The target was a DRBM domain-containing protein from Ancylostoma.

Target sequence: MEMLGSFEATSASKHPVSVVMELCAKRKWPLPTFLSHESGPPNAREFKCTAIVNGVEYKSNVVSRSKKDAKALACQIVLRSLGPVPRDPSLPVVI

Starting antibody Fv, numbered sequentially along each chain: VH: EVQLQQSGPELVKPGASVKISCKASGYTFSFNVINWVKQSHGKSLEWIGNIDFSDGDASYNQKFKGKATLTVDKSSTTAYMELRSLTSEDSAVYYCTRYDYGDDLKEYWGQGTTLTVSS VL: DIVMTQSHKFMSTSVGDRVSITCKASQDIKPALAWYQQKPGQSPKLLIYSTTERATGVPDRFTGSGSGTDFTFTISSVQAEDLAVYYCQQHGSFPYTFGGGTKLEIK

Co-folded model of the target and the binder:
């Protein structure tokens, strides 16, 4: 959460999947898709998720205790990689 | 709860235009995009395009460019689809749809608007 | 455009049976596949997205599987209220496209 400082107000009020869906809409991309993976013994199941956004896979090496948490984590990785605000590539970048 | 209320059925002549409305009500914390879908009688579904309520930015299936124009009115929370140069092939039920995210994805559909193009 | 093909237009089953409906994409859609249910006189309802993810409130008896180009929708124990047409839809690239539908009839 702290590593996503640009999302602080948004992340506090919105689910990460929803924010990724909004990003896809702004970028004119299809909805994100998800690949879920489950492993480990029955009493200690581990979950991972790959989010596919605009044909690009976003994976985490960090396991989660639930499928829903893994999906949210994958979306947080998407947001960290792409940022919350679409950049118009035809305009100069001003930092 | 989000609800999508569409305008009533339309009976129109070929060559005319029609404007179908889709009023959104209720609160959601997620998604501002309205999709539009065509279902011809007894046939499958066709995605027409979508529009983002926040900025009015629309995307179209190439098949419907020049046929459909999508707009929004944020103050009334209403999306519109205008269909022009109507032919009998435009006779269908038209739906607006919207996503929401809670625990999982949920998709809301309007009740549908039946358009009949007849001479 | 990606063509979605449902090879069976009709399927007949009985309450309690397991039934599977198939869908084939004309190219790899990287499990961006949804399943919709349309009951008579109603709007379509999203059941499954991303091949295996159930939408909010969808019962566990509805499952999806597959990858690449070949996808399956399964009802593990059919109930009377499952009488509907089932559509697959790819959501991996624009324009989104739908299969022709499979009507499930219940004896």
């Amino acid at each position: 959460m702290e590593m996503l400082g640009s999302f602080e107000a948004t992340s506090a009020s919105k689910h990460p999947v929803s924010v990724v869906m909004e990003l896809c809409a702004k970028r004119k991309w299809p909805l994100p898709t998800f690949l879920s993976h489950e492993s480990g013994p029955p009493n200690a199941r581990e979950f991972k998720c790959t989010a596919i956004v605009n044909g690009v896979e976003y994976k985490s090496n960090v396991v989660s205790r639930s499928k829903k948490d893994a999906k949210a984590l994958a979306c947080q990785i998407v947001l960290r990689s792409l940022g919350p605000v679409p950049r118009d590539p035809s305009l100069p970048v001003v930092i | 709860e989000v609800q999508l209320q569409q305008s009533g059925p339309e009976l129109v002549k070929p060559g005319a235009s029609v404007k179908i409305s889709c009023k959104a009500s209720g609160y959601t914390f997620s998604f501002n995009v309205i999709n539009w879908v065509k279902q011809s009688h007894g046939k499958s579904l066709e995605w027409i395009g979508n529009i983002d309520f926040s900025d009015g930015d629309a995307s179209y299936n190439q098949k419907f460019k020049g046929k459909a124009t999508l707009t929004v009115d944020k103050s009334s929370t209403t999306a519109y689809m205008e269909l022009r140069s109507l032919t009998s092939e435009d006779s269908a039920v038209y739906y607006c749809t919207r996503y929401d995210y809670g625990d999982d994805l949920k998709e809301y559909w309007g009740q549908g608007t039946t358009l009949t193009v007849s001479s | 455009d990606i063509v979605m093909t449902q090879s069976h237009k009709f399927m007949s089953t009985s309450v309690g049976d397991r039934v599977s409906i198939t869908c084939k994409a004309s190219q790899d859609i990287k499990p961006a596949l949804a399943w919709y249910q349309q009951k008579p006189g109603q709007s379509p309802k999203l059941l499954i997205y991303s091949t295996t993810e159930r939408a909010t409130g969808v019962p566990d008896r509805f499952t999806g599987s597959g990858s690449g180009t070949d996808f399956t929708f399964t009802i593990s124990s059919v109930q009377a209220e499952d009488l509907a047409v089932y559509y697959c839809q790819q959501h991996g690239s624009f324009p989104y496209t739908f299969g022709g539908g499979t009507k499930l009839e219940i004896k």

Structures and binding changes alike were computed, with a prediction model scoring each interface and nothing measured at the bench.

The first variant was heavy-chain p.Ser59Leu/p.Asp104Trp. Ser59, in CDR-H2, had hydrogen-bonded to target Lys28, and Asp104, in CDR-H3, had grazed target Lys68 and Lys71. The score was essentially unchanged, so the starting design stayed. Neither new side chain held a contact, suggesting that the old ones contributed little at this stage.

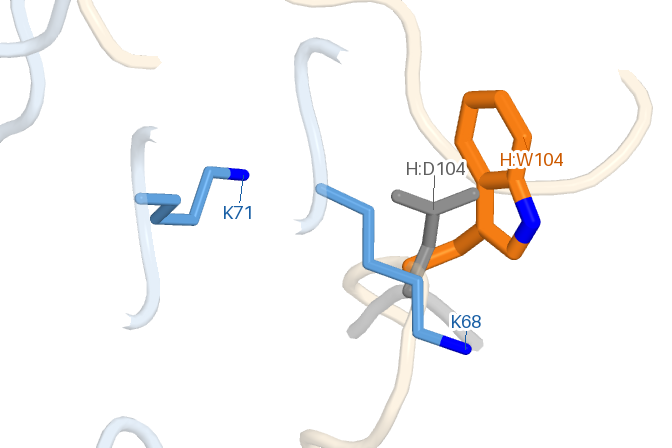
Heavy-chain p.Asp104Trp with target Lys68 and Lys71, showing the old side chain in gray, the new in orange and target residues in blue. Throughout, dashed lines are the polar contacts of just the one model drawn; only those that persist from model to model count as bonds in the text.

Next came heavy-chain p.Asp52Asn with light-chain p.Tyr49Gly. Asp52 had formed a salt bridge with target Lys26, while framework Tyr49 lay against target Phe34 and hydrogen-bonded to Lys71. This variant was superior by the score and became the best design so far. Asn52 only brushed target Ala25, Gly49 held no contact, and heavy-chain Ser54 lost its hydrogen bond to target Lys26. Such losses do not explain the gain, and neither mutation could be credited alone.

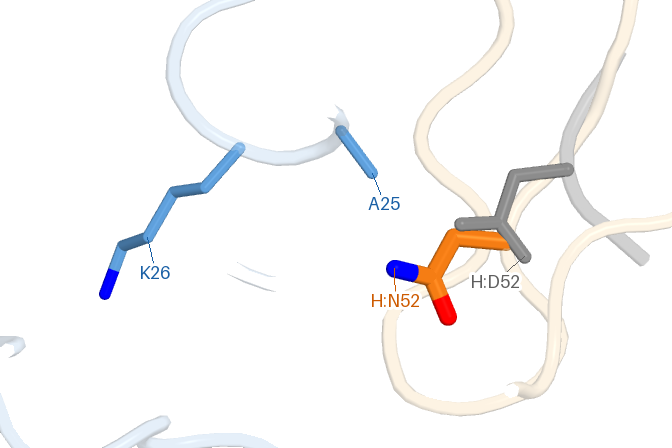
Heavy-chain p.Asp52Asn with target Ala25 and Lys26.

On that background, heavy-chain p.Ser30Arg was paired with light-chain p.Phe94Gln. Ser30 had skimmed target Ser18 and Glu22, and Phe94, in CDR-L3, had rested on target Trp29 and Pro30. The pair was far inferior by the score. Neither replacement engaged the target, and light-chain Tyr96 lost its hydrogen bond to the target Leu31 backbone. Polar glutamine was probably a poor substitute against those nonpolar rings, though the arginine may have shared the blame.

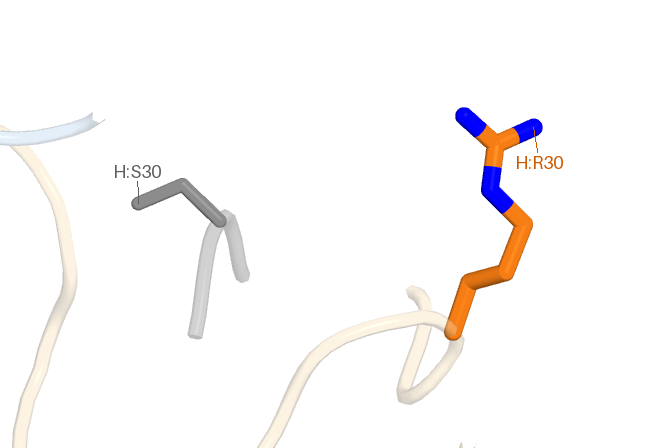
Heavy-chain p.Ser30Arg, with the old binder overlaid on the new pose and no target residue near enough to draw.

Heavy-chain p.Ser54Asp and light-chain p.Gly92Leu changed residues that had only grazed target Ser90 and Pro30, respectively. The score marked this variant as inferior. Asp54 held no contact, and Leu92 still merely brushed Pro30. Repulsion from nearby target Asp88 or lost glycine flexibility might have contributed, but the contacts did not say.

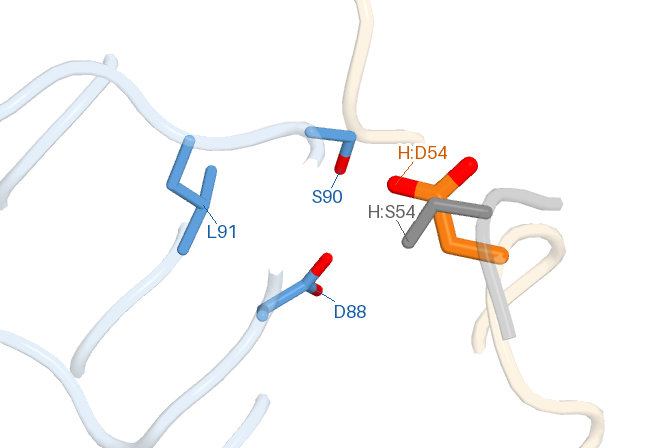
Heavy-chain p.Ser54Asp with target Asp88, Ser90 and Leu91.

Heavy-chain p.Tyr27Leu/p.Asp103Asn was combined with light-chain p.Ser50Glu. Tyr27 had no lasting contact, Asp103 had hydrogen-bonded to target His15 and leaned on Lys68, and Ser50 had met target Phe34 through packing and a bond to its backbone. The combination was inferior by the score. Leu27 stayed clear and Glu50 retained the Phe34 contacts, but Asn103 lost His15. Light-chain Glu53 also switched its salt bridge from target Lys71 to Lys67. Removing an acid beside this basic patch was one plausible cost.

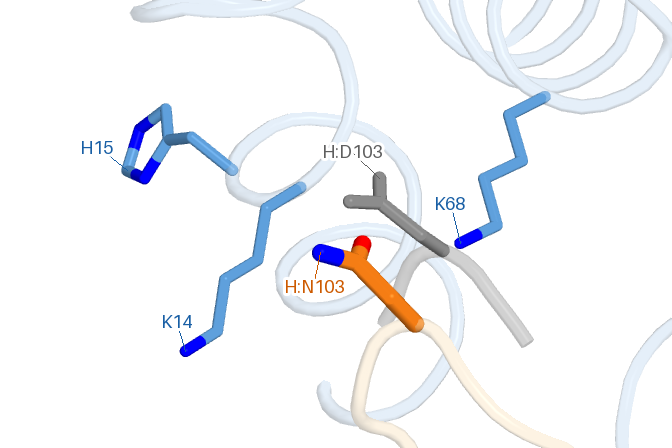
Heavy-chain p.Asp103Asn with target Lys14, His15 and Lys68.

In heavy-chain p.Phe29Tyr/p.Ala58Gly, Phe29 had made no stable contact, and Ala58 had used its backbone to hydrogen-bond to target Lys28. The score barely moved, and the variant was not kept. Tyr29 remained unengaged, heavy-chain Ser54 regained its bond to target Lys26, and Gly58 preserved the backbone bond, which needs no side chain.

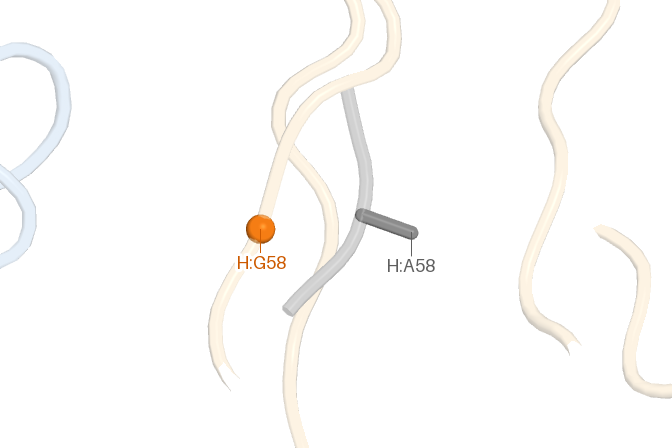
Heavy-chain p.Ala58Gly, with no target residue near enough to draw.

Heavy-chain p.Asp55Trp/p.Ser59Thr came with light-chain p.Lys30Ile. Asp55 had sat near the like charge of target Asp88, Ser59 had brushed target Lys28, and Lys30 had no persistent partner in this model. By the score, the result was inferior. Trp55 lay against target Lys26 and Ile30 against target Ile52, while Thr59 changed little. Heavy-chain Asp103 took over the salt bridge to target Lys68 from Asp104, but heavy-chain Asp57 lost its bridge to target Lys28, and light-chain His91 left target Thr33. The new packing apparently failed to offset those losses.

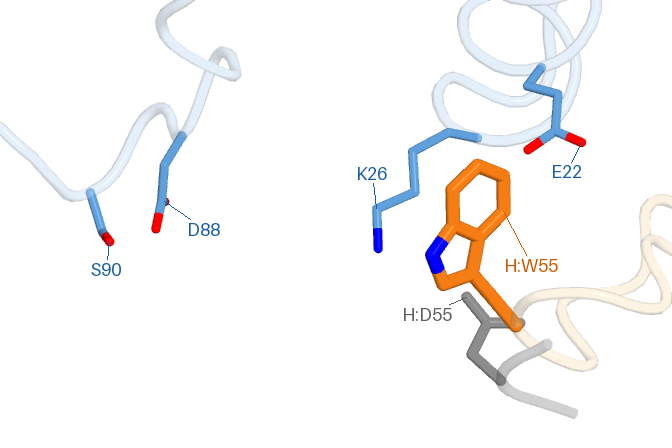
Heavy-chain p.Asp55Trp with target Glu22, Lys26, Asp88 and Ser90.

Heavy-chain p.Gly102Glu was tested with light-chain p.Tyr96Phe. Gly102 had skirted target His15, Val17 and Ser18, while Tyr96 had rested on target Pro30 and hydrogen-bonded to the Leu31 backbone. This pair proved inferior by the score. Glu102 only grazed Ser18, Phe96 held no contact, and heavy-chain Tyr101 lost its backbone bond to Ser18. A side chain at position 102 may have disturbed the fit of CDR-H3 against the target helix.

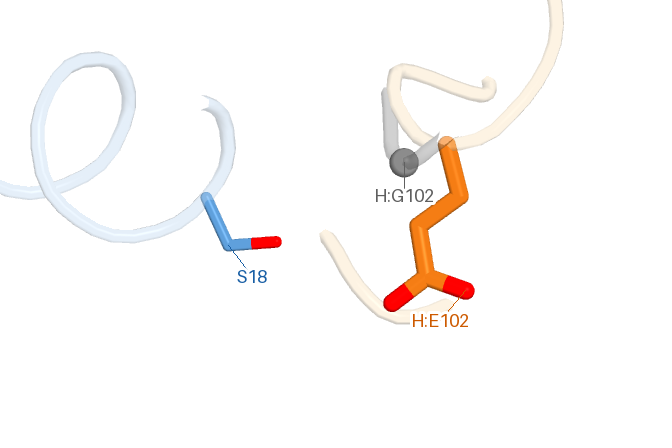
Heavy-chain p.Gly102Glu with target Ser18.

Heavy-chain p.Ser30Ala/p.Tyr99Val was joined to light-chain p.Gly92Leu. Ser30 and Gly92 had been marginal contacts, whereas Tyr99, in CDR-H3, had covered target Met21 and Leu31. The variant was inferior by the score to the best design so far. Ala30 and Val99 held no contacts, Leu92 again brushed target Pro30, and the bridge from heavy-chain Asp104 to target Lys68 disappeared. Valine was probably too short to reach the hydrophobic patch.

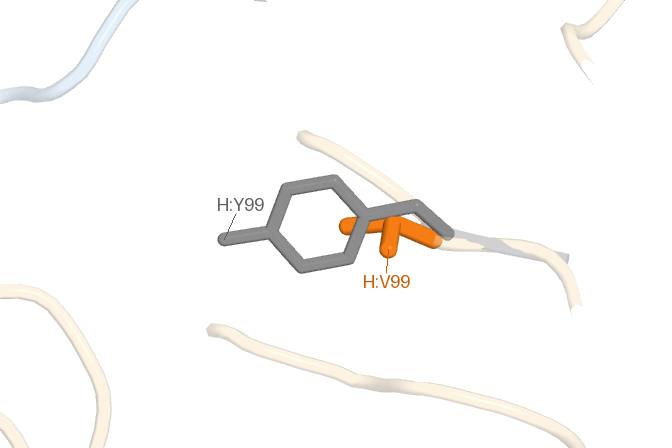
Heavy-chain p.Tyr99Val, with the old binder overlaid on the new pose and no target residue near enough to draw.

Light-chain p.Gly92His/p.Tyr96Phe altered the two CDR-L3 residues that had respectively grazed and packed against target Pro30. It came out inferior by the score. His92 added no firm contact, and Phe96 kept Pro30 but, lacking a hydroxyl, could not bond to the target Leu31 backbone. Either that loss or the bulk at position 92 could have been responsible.

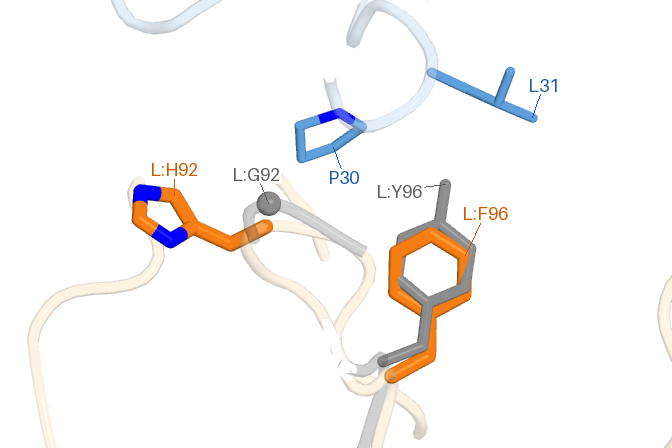
Light-chain p.Tyr96Phe/p.Gly92His with target Pro30 and Leu31.

Heavy-chain p.Thr28Phe/p.Asn32Arg changed CDR-H1 residues with no lasting contacts, while light-chain p.Tyr96Trp replaced the tyrosine engaging target Pro30 and Leu31. The score rated this variant inferior. Phe28 and Arg32 found no partners. Trp96 leaned on Leu31 without the hydrogen bond, and light-chain Ala32 and His91 lost their packing on target Thr33. The larger ring may have nudged the light chain off that strand.

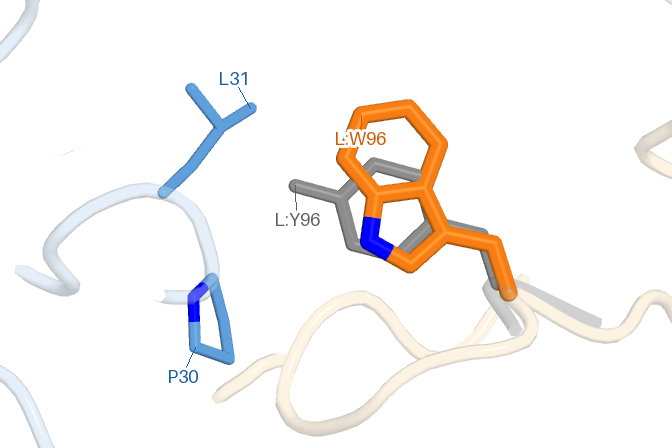
Light-chain p.Tyr96Trp with target Pro30 and Leu31.

Heavy-chain p.Phe31Tyr/p.Tyr101Asp was combined with light-chain p.Pro31Val. Phe31 had covered target Met21, Glu22, Ala25 and Leu31, Tyr101 had touched Met21 and bonded through its backbone to Ser18, and Pro31 had met target Leu35. Superior by the score, this variant became the best design so far. Tyr31 kept all but Ala25, Val31 retained Leu35, and Asp101 settled against Ser18, with heavy-chain Gly102 now supplying the backbone bond. Heavy-chain Ser54 bonded to target Lys26, and light-chain Lys30 gained a salt bridge to target Glu57. The benefit may have come from this wider resettling, since no mutation was isolated.

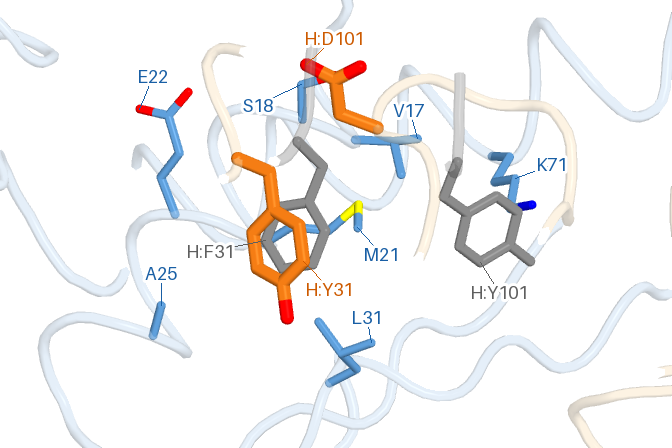
Heavy-chain p.Tyr101Asp/p.Phe31Tyr with target Val17, Ser18, Met21, Glu22, Ala25, Leu31 and Lys71.

From there came heavy-chain p.Ser59Thr/p.Asp101Asn/p.Asp103Glu. Ser59 had grazed target Lys28, Asp101 had touched Ser18, and Asp103 had contacted Lys68 and Lys71. The score was about level, so these mutations were not carried forward. Thr59 stayed marginal, Asn101 hydrogen-bonded to target Ser18 and Glu22, and Glu103 added a bond to His15 and a salt bridge to Lys68, while heavy-chain Gly102 lost its Ser18 bond. These conservative swaps seemed tolerated, but extra polar contacts brought no predicted gain.

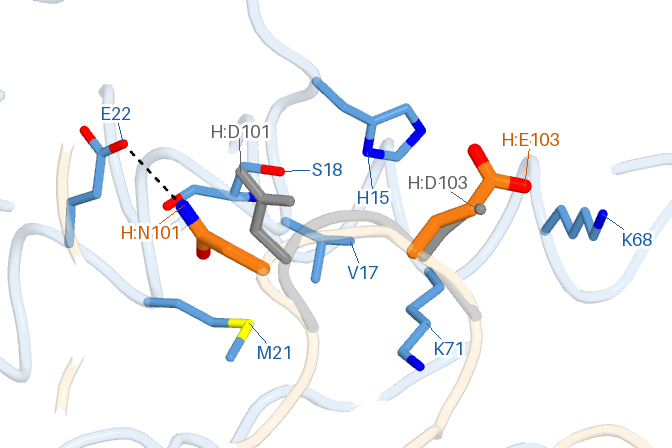
Heavy-chain p.Asp103Glu/p.Asp101Asn with target His15, Ser18, Glu22, Lys68 and Lys71.

Heavy-chain p.Asp57Arg/p.Ala58Val replaced an aspartate salt-bridged to target Lys28 and an alanine that just reached it. The outcome was inferior by the score. Arg57 bonded to the target Lys26 backbone and the Val58 backbone to Lys28, but the salt bridge and the heavy-chain Ser54 bond to Lys26 were gone. Reversing the charge beside these lysines was the likeliest cause.

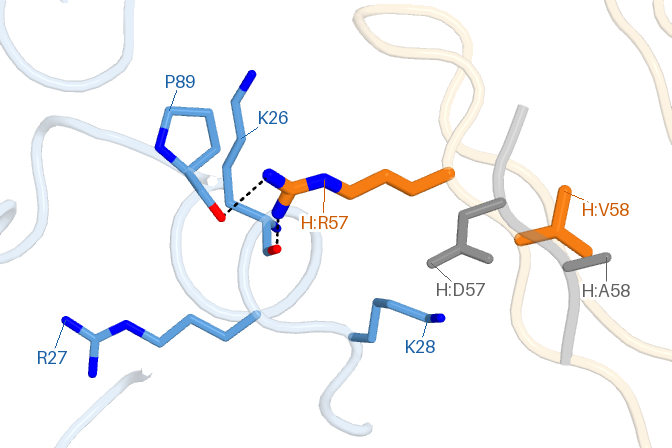
Heavy-chain p.Asp57Arg/p.Ala58Val with target Lys26, Arg27, Lys28 and Pro89.

Heavy-chain p.Asp100Glu accompanied light-chain p.Tyr96Leu. Asp100 had brushed target Met21, and Tyr96 still engaged target Pro30 and Leu31. The variant was comparable by the score and was not adopted. Glu100 stayed marginal, Leu96 held no contact, and the heavy-chain Ser54 bond to target Lys26 lapsed. Tyr96 therefore seemed dispensable on this background, so its hydrogen bond alone could not safely explain the earlier setbacks.

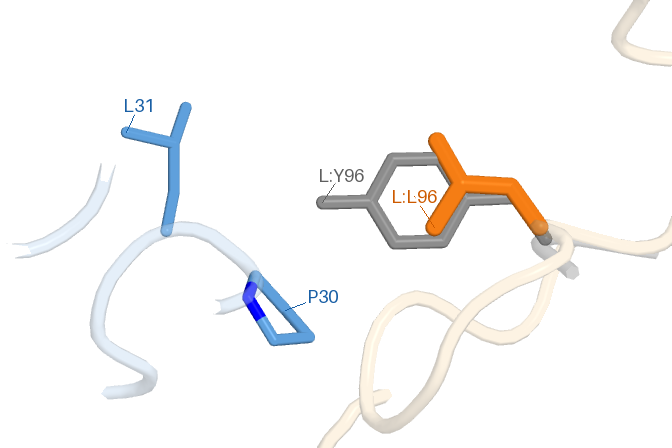
Light-chain p.Tyr96Leu with target Pro30 and Leu31.

The best design overall carried heavy-chain p.Phe31Tyr/p.Asp52Asn/p.Tyr101Asp and light-chain p.Pro31Val/p.Tyr49Gly. It was far superior to the start by the score, with a confidently predicted interface.

Final sequences: VH: EVQLQQSGPELVKPGASVKISCKASGYTFSYNVINWVKQSHGKSLEWIGNINFSDGDASYNQKFKGKATLTVDKSSTTAYMELRSLTSEDSAVYYCTRYDDGDDLKEYWGQGTTLTVSS VL: DIVMTQSHKFMSTSVGDRVSITCKASQDIKVALAWYQQKPGQSPKLLIGSTTERATGVPDRFTGSGSGTDFTFTISSVQAEDLAVYYCQQHGSFPYTFGGGTKLEIK

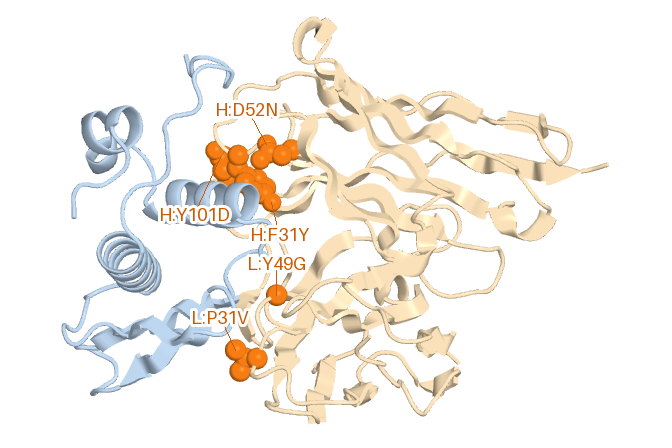
The final complex, with the target in pale blue, the binder in pale orange and side chains differing from the start as orange spheres.

For this target, the predictions favored a nonpolar center flanked by complementary charges, although mutations were always tested in groups. Aromatic heavy-chain Tyr31 and Tyr99 covered the target patch at Met21 and Leu31, and light-chain Phe94 covered Trp29 and Pro30. Modest side chains at light-chain positions 31, 32 and 50 fitted along the target Thr33 to Leu35 strand, helped by light-chain His91. Acids suited the target lysines: heavy-chain Asp55 and Asp57 for Lys26 and Lys28, heavy-chain Asp103 and Asp104 for Lys68, and light-chain Glu53 for Lys71. Light-chain Lys30 complemented target Glu57.

The predictions disfavored variants that removed the ring at heavy-chain 99 or light-chain 94, lost the acid at heavy-chain 57 or 103, or added bulk at heavy-chain Gly102 or light-chain Gly92. At light-chain 96, they favored keeping tyrosine over other aromatics, with leucine apparently tolerated.